Designing a minibinder against a MOSC domain-containing protein

Target, the MOSC domain-containing protein: MELLASPAHRFEGRPADGPAPAPAGELAGEIRIRAGLGIVGDRYFNHPAHRDASITVIARESLPDGAGLAETRRNILVAGLRFGRRTLDDLVGSVLTLDSGDGPVRLAVRRRANPCAWMDVTLGPGAWRALRGRGGIRCVPLDDGVLRVGPLTASAQPATVVP

Starting binder: GNVDEEDFKSFLNDLEKLLENYPDEDIKRYLFDISKEFDLEDMEKFRKLIEERFKNSPHAERIKRIFEEQYKVYLERIKSQ

Predicted complex (target, then binder):
Amino acid sequence: MELLASPAHRFEGRPADGPAPAPAGELAGEIRIRAGLGIVGDRYFNHPAHRDASITVIARESLPDGAGLAETRRNILVAGLRFGRRTLDDLVGSVLTLDSGDGPVRLAVRRRANPCAWMDVTLGPGAWRALRGRGGIRCVPLDDGVLRVGPLTASAQPATVVP
Amino acid sequence: GNVDEEDFKSFLNDLEKLLENYPDEDIKRYLFDISKEFDLEDMEKFRKLIEERFKNSPHAERIKRIFEEQYKVYLERIKSQ
């Protein structure tokens, strides 16, 4: 599992002009998560416009070789996960639980994270269309917790009760 | 189109909450961000969905003005030259 948290939006202006410069240190060794708010220090943390979609998760298997979080601007990159016949991108309406050694963090999956036009620049021509249905998911955290780079236990279950 | 019906419904629900509780700048930022995923067909469809959803809302003229401003921003953004 790999992690990104950043105070900066890079997909600003026109896609033809490329993304804005990255601050140093966006690829994180750990992230702190606050229930209902998102990732501490991330650009979507406690943002009114993104309250129900503050955390993004994408599968390694959806990406070209060598591409990752810097190119997609997703927060959490996961690999090798199976949810029966469903992929990560099929989990809308479920609760995704991630545990990297500091306890489980539940993520309510709200909608797919559709690819955007900047991905034709960061991933190469055609990526915007090629990632349809595979761009990851947007979530809201249900728990405070910590996620760390490295091994990961994950599960998904239907949403049961709204707290 | 790149956006499905459930995504549009979710975006309209978000706009309703934002219109009730937040200043225009938060709504402008939201529209800028979600439209990163839209092609031109999606923008046109969303325009119609906004008009229908909010036609009887006290915010009808407010959201119409904000959306049309952001649609102009969108058109400038997608220019290749």

All structures and outcomes here come from computer prediction, not from measurement.

1. Q: Binder S10 hydrogen-bonds to target R111, while binder D33 hydrogen-bonds to target H50 and sits near the like-charged E12. Do S10V and D33F affect binding?

A: They seem to: predicted binding weakens sharply, and the starting design remains the incumbent. The variant finds no reliable placement. Both substitutions remove hydrogen-bonding groups, so either could be responsible.

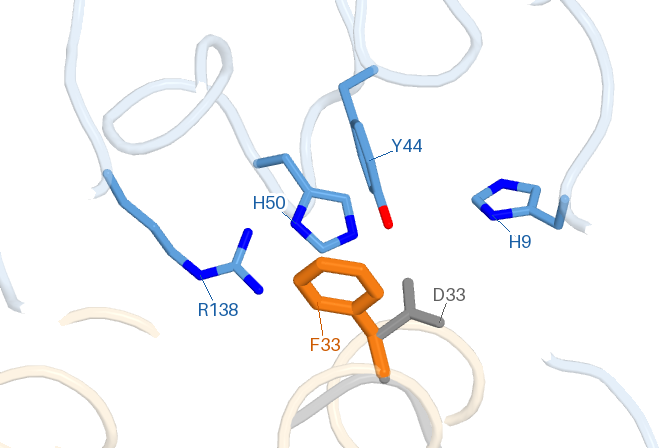
D33F overlaid on the earlier pose near target Y44, H50 and R138, with the old side chain gray, the new one orange and target residues blue. These views use one predicted model apiece and draw its polar contacts as dashes; the text goes by what most predictions agree on, which may be fewer bonds.

2. Q: Binder R29, in helix 2, hydrogen-bonds to target H9 and forms a salt bridge with E12. Binder K79 bonds through its backbone to target R14. Does the R29H, K79L variant retain less affinity than the incumbent?

A: Yes, far less is predicted, and it is dropped. Its position is uncertain. Histidine, shorter and mostly neutral, may give up arginine's contacts without replacing them.

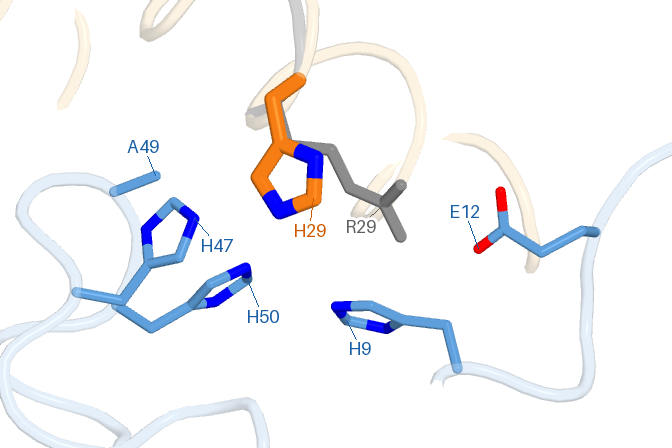
R29H overlaid on the earlier pose, near target H9, E12 and H47.

3. Q: Binder G1 grazes target R132. Binder E37, in helix 2, hydrogen-bonds to target N114 and pairs with R138. If we introduce G1P and E37Y, should we expect improvement?

A: No, expect a steep decline, so the incumbent stays. No dependable complex emerges. Losing the E37 carboxylate is the likelier cause, since G1 contributes little contact.

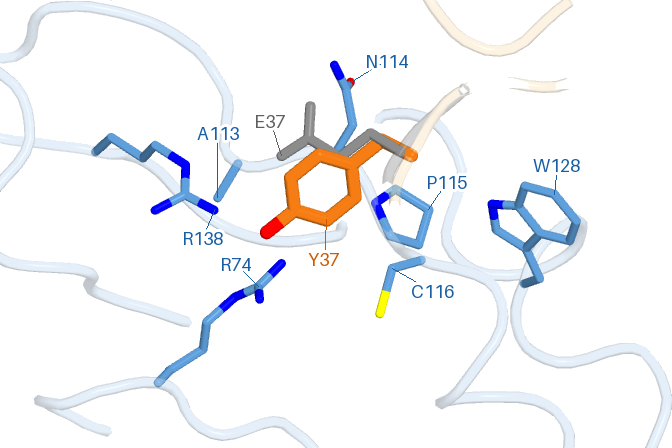
E37Y overlaid on the earlier pose, near target N114 and R138.

4. Q: Binder R29 and K36 both form salt bridges with target E12, and K36 also touches target F11 and W118. Would you expect R29Y and K36L to destabilise the complex?

A: No, predicted stability stays about the same, and the incumbent is kept. Y29 lies against target H47 and H50, L36 meets C116, and binder D33 gains hydrogen bonds to target H9 and Y44. These contacts may offset the lost salt bridges.

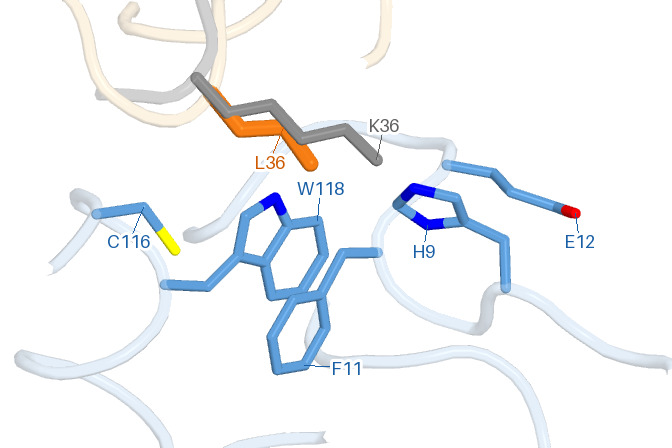
K36L beside target F11, E12, C116 and W118.

5. Q: Binder R29 engages target H9 and E12, and binder D39, in a loop, pairs with target R129. Might the R29K, D39M variant bind more poorly?

A: Yes, much poorer binding is expected, with no trustworthy placement, so it is discarded. Lysine keeps the charge but lacks arginine's flat, hydrogen-bonding head. That may matter, as may the loss of the D39 charge.

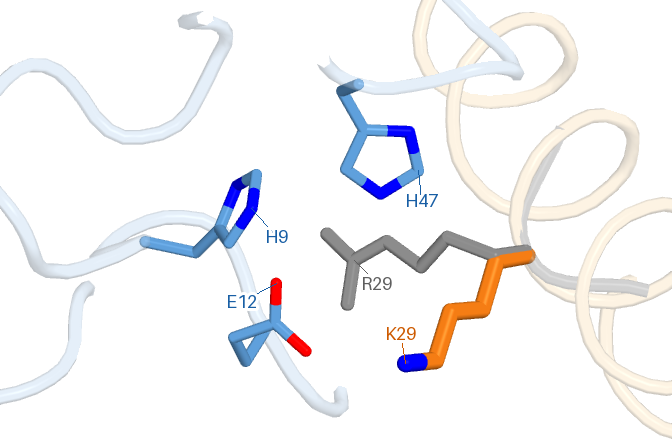
R29K overlaid on the earlier pose, near target H9, E12 and H47.

6. Q: Binder E37 holds target N114 and R138, while binder E76 only brushes target R14. Do E37L and E76A affect binding?

A: They seem to: modelled binding weakens greatly, and neither is kept. The variant has no settled position. Leucine offers neither hydrogen bonds nor a charge, again casting suspicion on position 37.

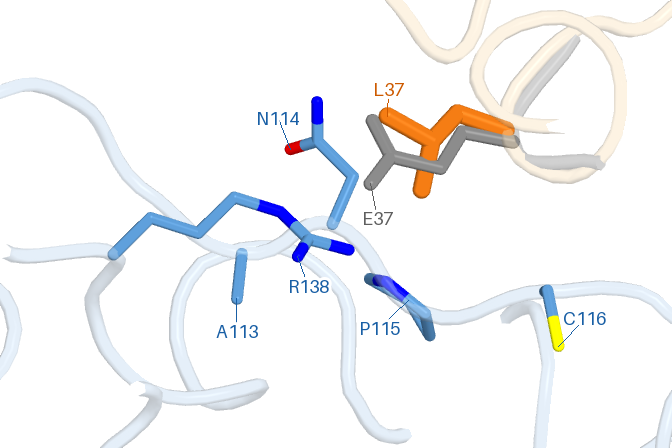
E37L overlaid on the earlier pose, near target N114 and R138.

7. Q: Binder N2 hydrogen-bonds to target R132 and the P115 backbone. Binder R77, in helix 4, rests on target G13, P15 and W118. Does the N2Q, R77Y variant retain less affinity?

A: No, it is predicted to hold more and becomes the incumbent. Q2 lies against target W128 and bonds to its backbone, and binder I78 also reaches W128. Y77 covers target P15, A117 and W118, a nonpolar patch that plausibly suits a ring better than a charge. This step cannot divide the credit.

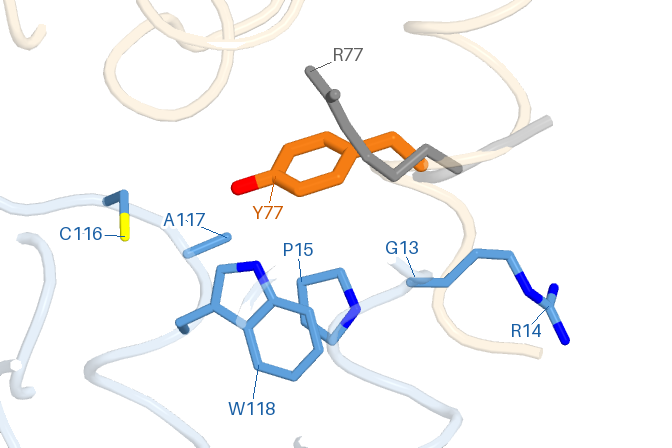
R77Y beside target P15, A117 and W118.

8. Q: Binder D4 lightly touches target R112, and binder K79 skims target R14 and A16. If we introduce D4V and K79Y, should the binder improve?

A: No, expect a decline, so both are set aside. Neither new residue keeps a lasting contact with the target. The contacts don't explain the loss well, though D4V does remove a negative charge near an arginine.

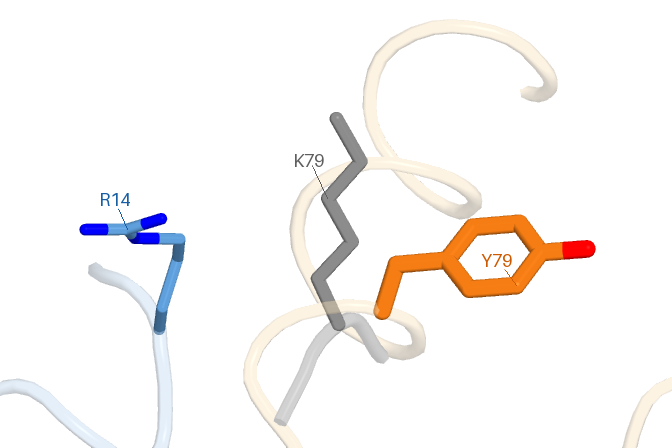
K79Y with target R14.

9. Q: Binder S10, in helix 1, hydrogen-bonds to target R111, and binder F38 just reaches target W128. Would you expect S10E and F38W to destabilise the complex?

A: Yes, it is likely destabilised severely, and the incumbent stands. No credible placement results. Although glutamate could pair with arginine, the site may favor a small hydroxyl group. The larger tryptophan could also be at fault.

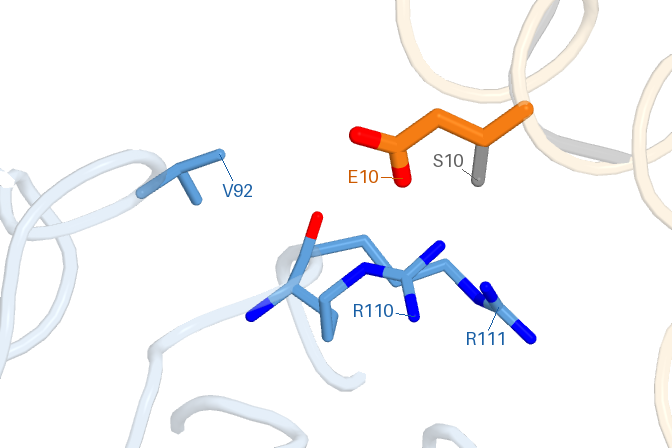
S10E overlaid on the earlier pose, near target R110 and R111.

10. Q: Binder D7 hydrogen-bonds to target N114, and binder Y77 covers target P15, A117 and W118. Might the D7E, Y77R variant bind more poorly?

A: Yes, poorer binding is expected, so it is not adopted. E7 keeps the N114 bond, but R77 retains only P15, and binder I78 leaves target W128. Reduced nonpolar contact is the likely cost.

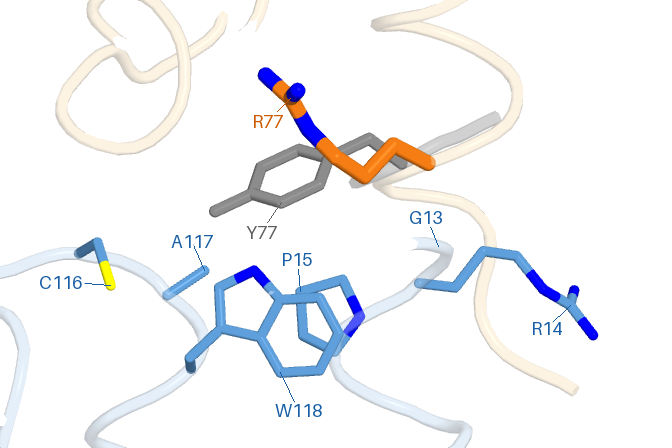
Y77R beside target P15, A117 and W118.

11. Q: Binder D7 bonds to target N114, and the binder's terminal Q81 grazes target R14 and A16. Do D7E and Q81N affect binding?

A: They don't appear to in the prediction, and the incumbent remains. E7 keeps N114 and adds a salt bridge to target R112, N81 stays marginal, and binder Q2 shifts away from target W128. Since D7E is tolerated here, Y77R probably caused the decline in step 10.

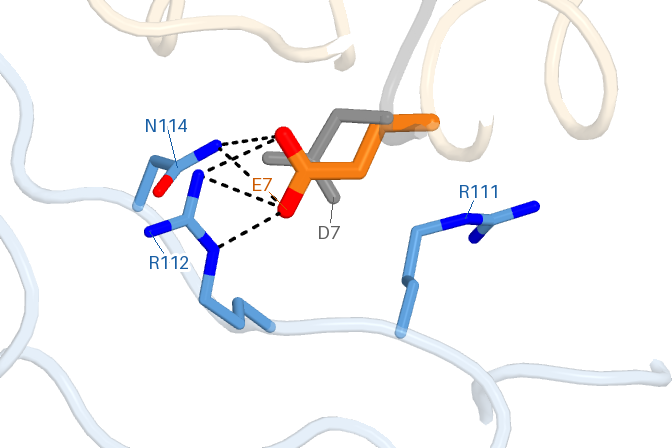
D7E beside target R111, R112 and N114.

12. Q: Binder E37 engages target N114 and R138, and binder I78 leans on target W128. Does the E37H, I78Y variant retain less affinity?

A: Yes, less is predicted, and it is dropped. H37 bonds to the backbone of target N114 and P115 but loses the R138 salt bridge. Y78 moves to target P15, A117 and W118. The new contacts apparently fail to repay the lost charge pair and W128 contacts.

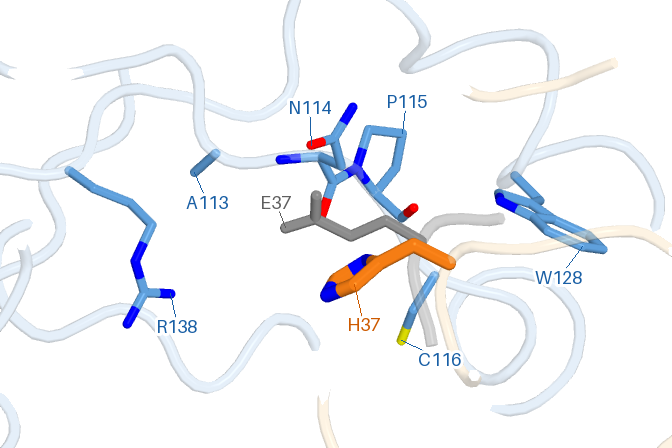
E37H beside target N114, P115, C116 and R138.

13. Q: Binder Q2 touches target W128 and bonds to its backbone, while binder F11 lies against target R111. If we introduce Q2W and F11Y, should we expect improvement?

A: No, expect a large decline, so the incumbent is unchanged. W2 spreads over target W128, R129 and R132 without the hydrogen bond, and Y11 still meets R111. Binder D39 and I78 lose W128, suggesting that the bulky tryptophan crowds them out, though F11Y may contribute.

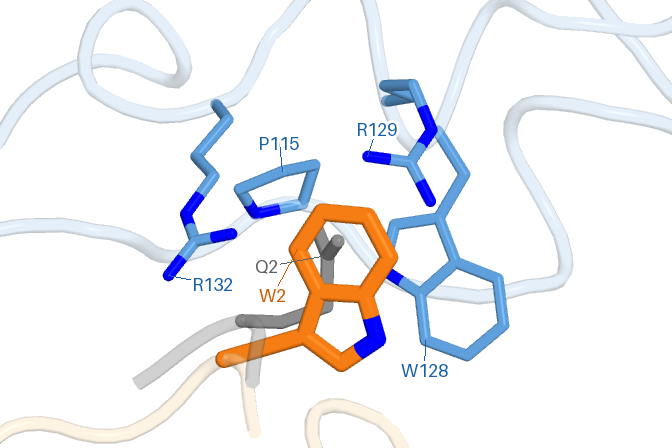
Q2W beside target W128, R129 and R132.

14. Q: Binder F11 rests on target R111, and binder F32, in helix 2, rests on target E12. Would you expect F11M and F32Y to destabilise the complex?

A: No, it is likely stabilised, and this variant becomes the incumbent. Y32 hydrogen-bonds to the target's G13 backbone, which phenylalanine's side chain cannot do. M11 stays on R111, binder D7 joins it, and binder D4 pairs with target R112. The added hydroxyl and the flexible methionine may each help.

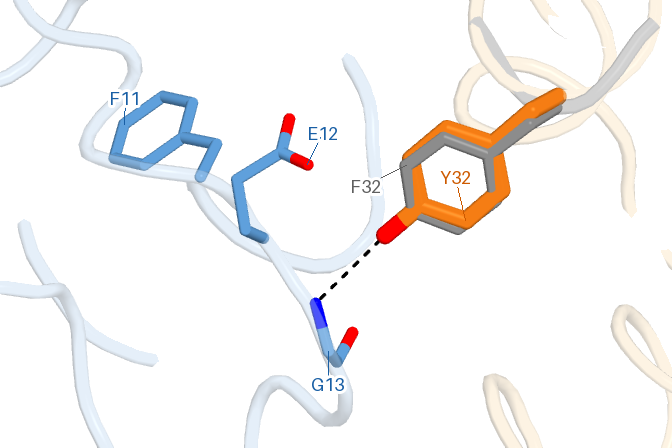
F32Y beside target F11, E12 and G13.

15. Q: Binder R29 contacts target H9, H47 and A49 and pairs with E12, while binder Y32 bonds to target G13. Might the R29E, Y32K variant bind more poorly?

A: Yes, far poorer binding is expected, and it is discarded. Its placement is unreliable. E29 would probably repel target E12, and Y32K removes the ring and hydroxyl beside G13.

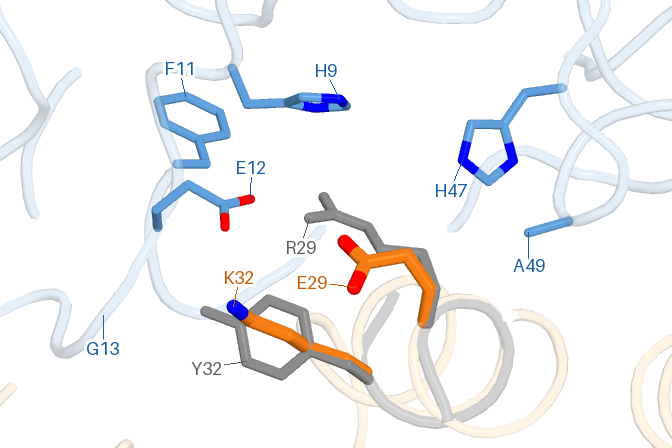
R29E and Y32K overlaid on the earlier pose, near target H9, E12 and G13.

16. Q: Binder R29 pairs with target E12, and binder E37 with target R138. Do R29Q and E37K affect binding?

A: They seem to: computed binding weakens drastically, and neither is carried forward. No convincing complex forms. Both salt bridges are presumably lost, and K37 would put a positive charge beside R138.

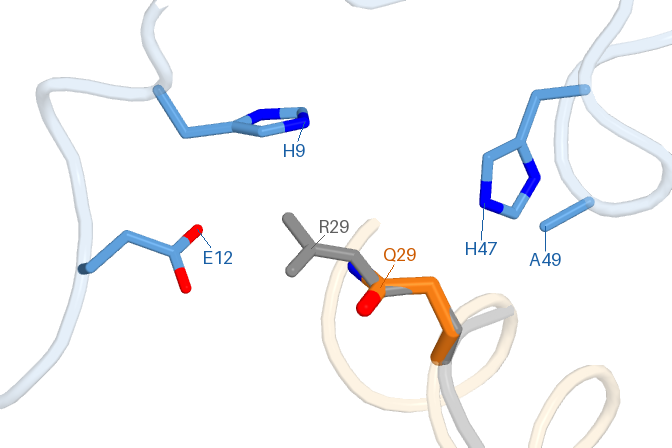
R29Q overlaid on the earlier pose, near target H9, E12 and H47.

17. Q: Binder D33 bonds to target H50 near the like-charged E12. Binder K36 pairs with E12 and bonds to the target's F11 backbone. Does the D33F, K36N variant retain less affinity?

A: No, about the same is predicted, and the incumbent stays. F33 nestles against target Y44, H50 and R138, while N36 makes only glancing contacts. Ring contacts and relief of repulsion may balance the lost bonds. This points to S10V as the problem in step 1, although the surrounding sequence differs.

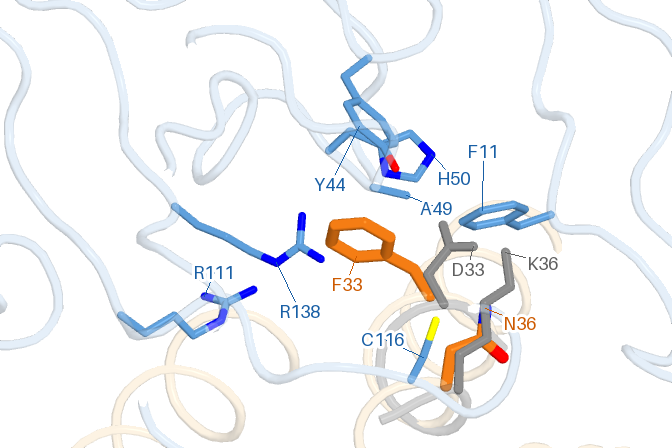
D33F and K36N beside target F11, Y44, H50 and R138.

18. Q: Binder E37 holds target N114 and R138, and binder E76 skims target R14. If we introduce E37Y and E76Q, should the binder improve?

A: No, expect a major decline, so both are rejected. Q76 remains peripheral. Y37 touches target N114 and C116 and hydrogen-bonds to R138, but the salt bridge and N114 hydrogen bonds disappear. Binder D7 and M11 also lose their close fit against target R111. A neutral ring seems a poor substitute for the carboxylate.

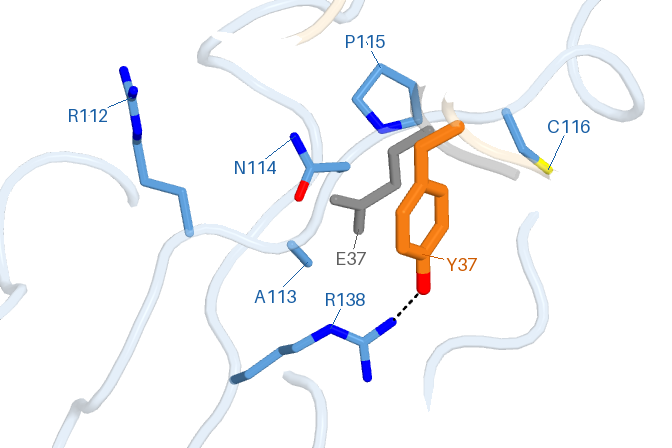
E37Y beside target N114, C116 and R138.

The best design comes from step 14 and carries N2Q, F11M, F32Y and R77Y. It is predicted to bind far better than the starting design, with a confidently modelled interface.

Final binder: GQVDEEDFKSMLNDLEKLLENYPDEDIKRYLYDISKEFDLEDMEKFRKLIEERFKNSPHAERIKRIFEEQYKVYLEYIKSQ

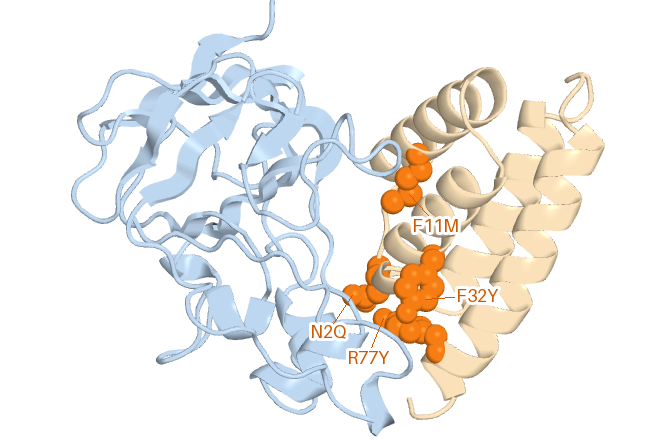
The final complex, with the target pale blue, the binder pale orange and side chains that differ from the start as orange spheres.

The predictions favor glutamate at binder position 37, facing target N114 and R138. Every variant replacing it fares worse, although each also carries another substitution. At binder 29 they favor arginine, reaching target H9 and E12. Only tyrosine, together with K36L, holds level as a replacement.

They also favor an aromatic ring at binder 77 over target P15, A117 and W118. Tyrosine at 32, bonding to target G13, and methionine at 11, against target R111, are favored as a pair. Along helix 1, binder S10 and D14 supply a hydroxyl and an acid for target R111, and either aspartate or glutamate at 7 serves target N114. Binder positions 33 and 36 appear more forgiving.

The predictions argue against replacing S10 with valine or glutamate, putting a bulky ring in place of Q2 near target W128, and reversing the charge at 29 or 37.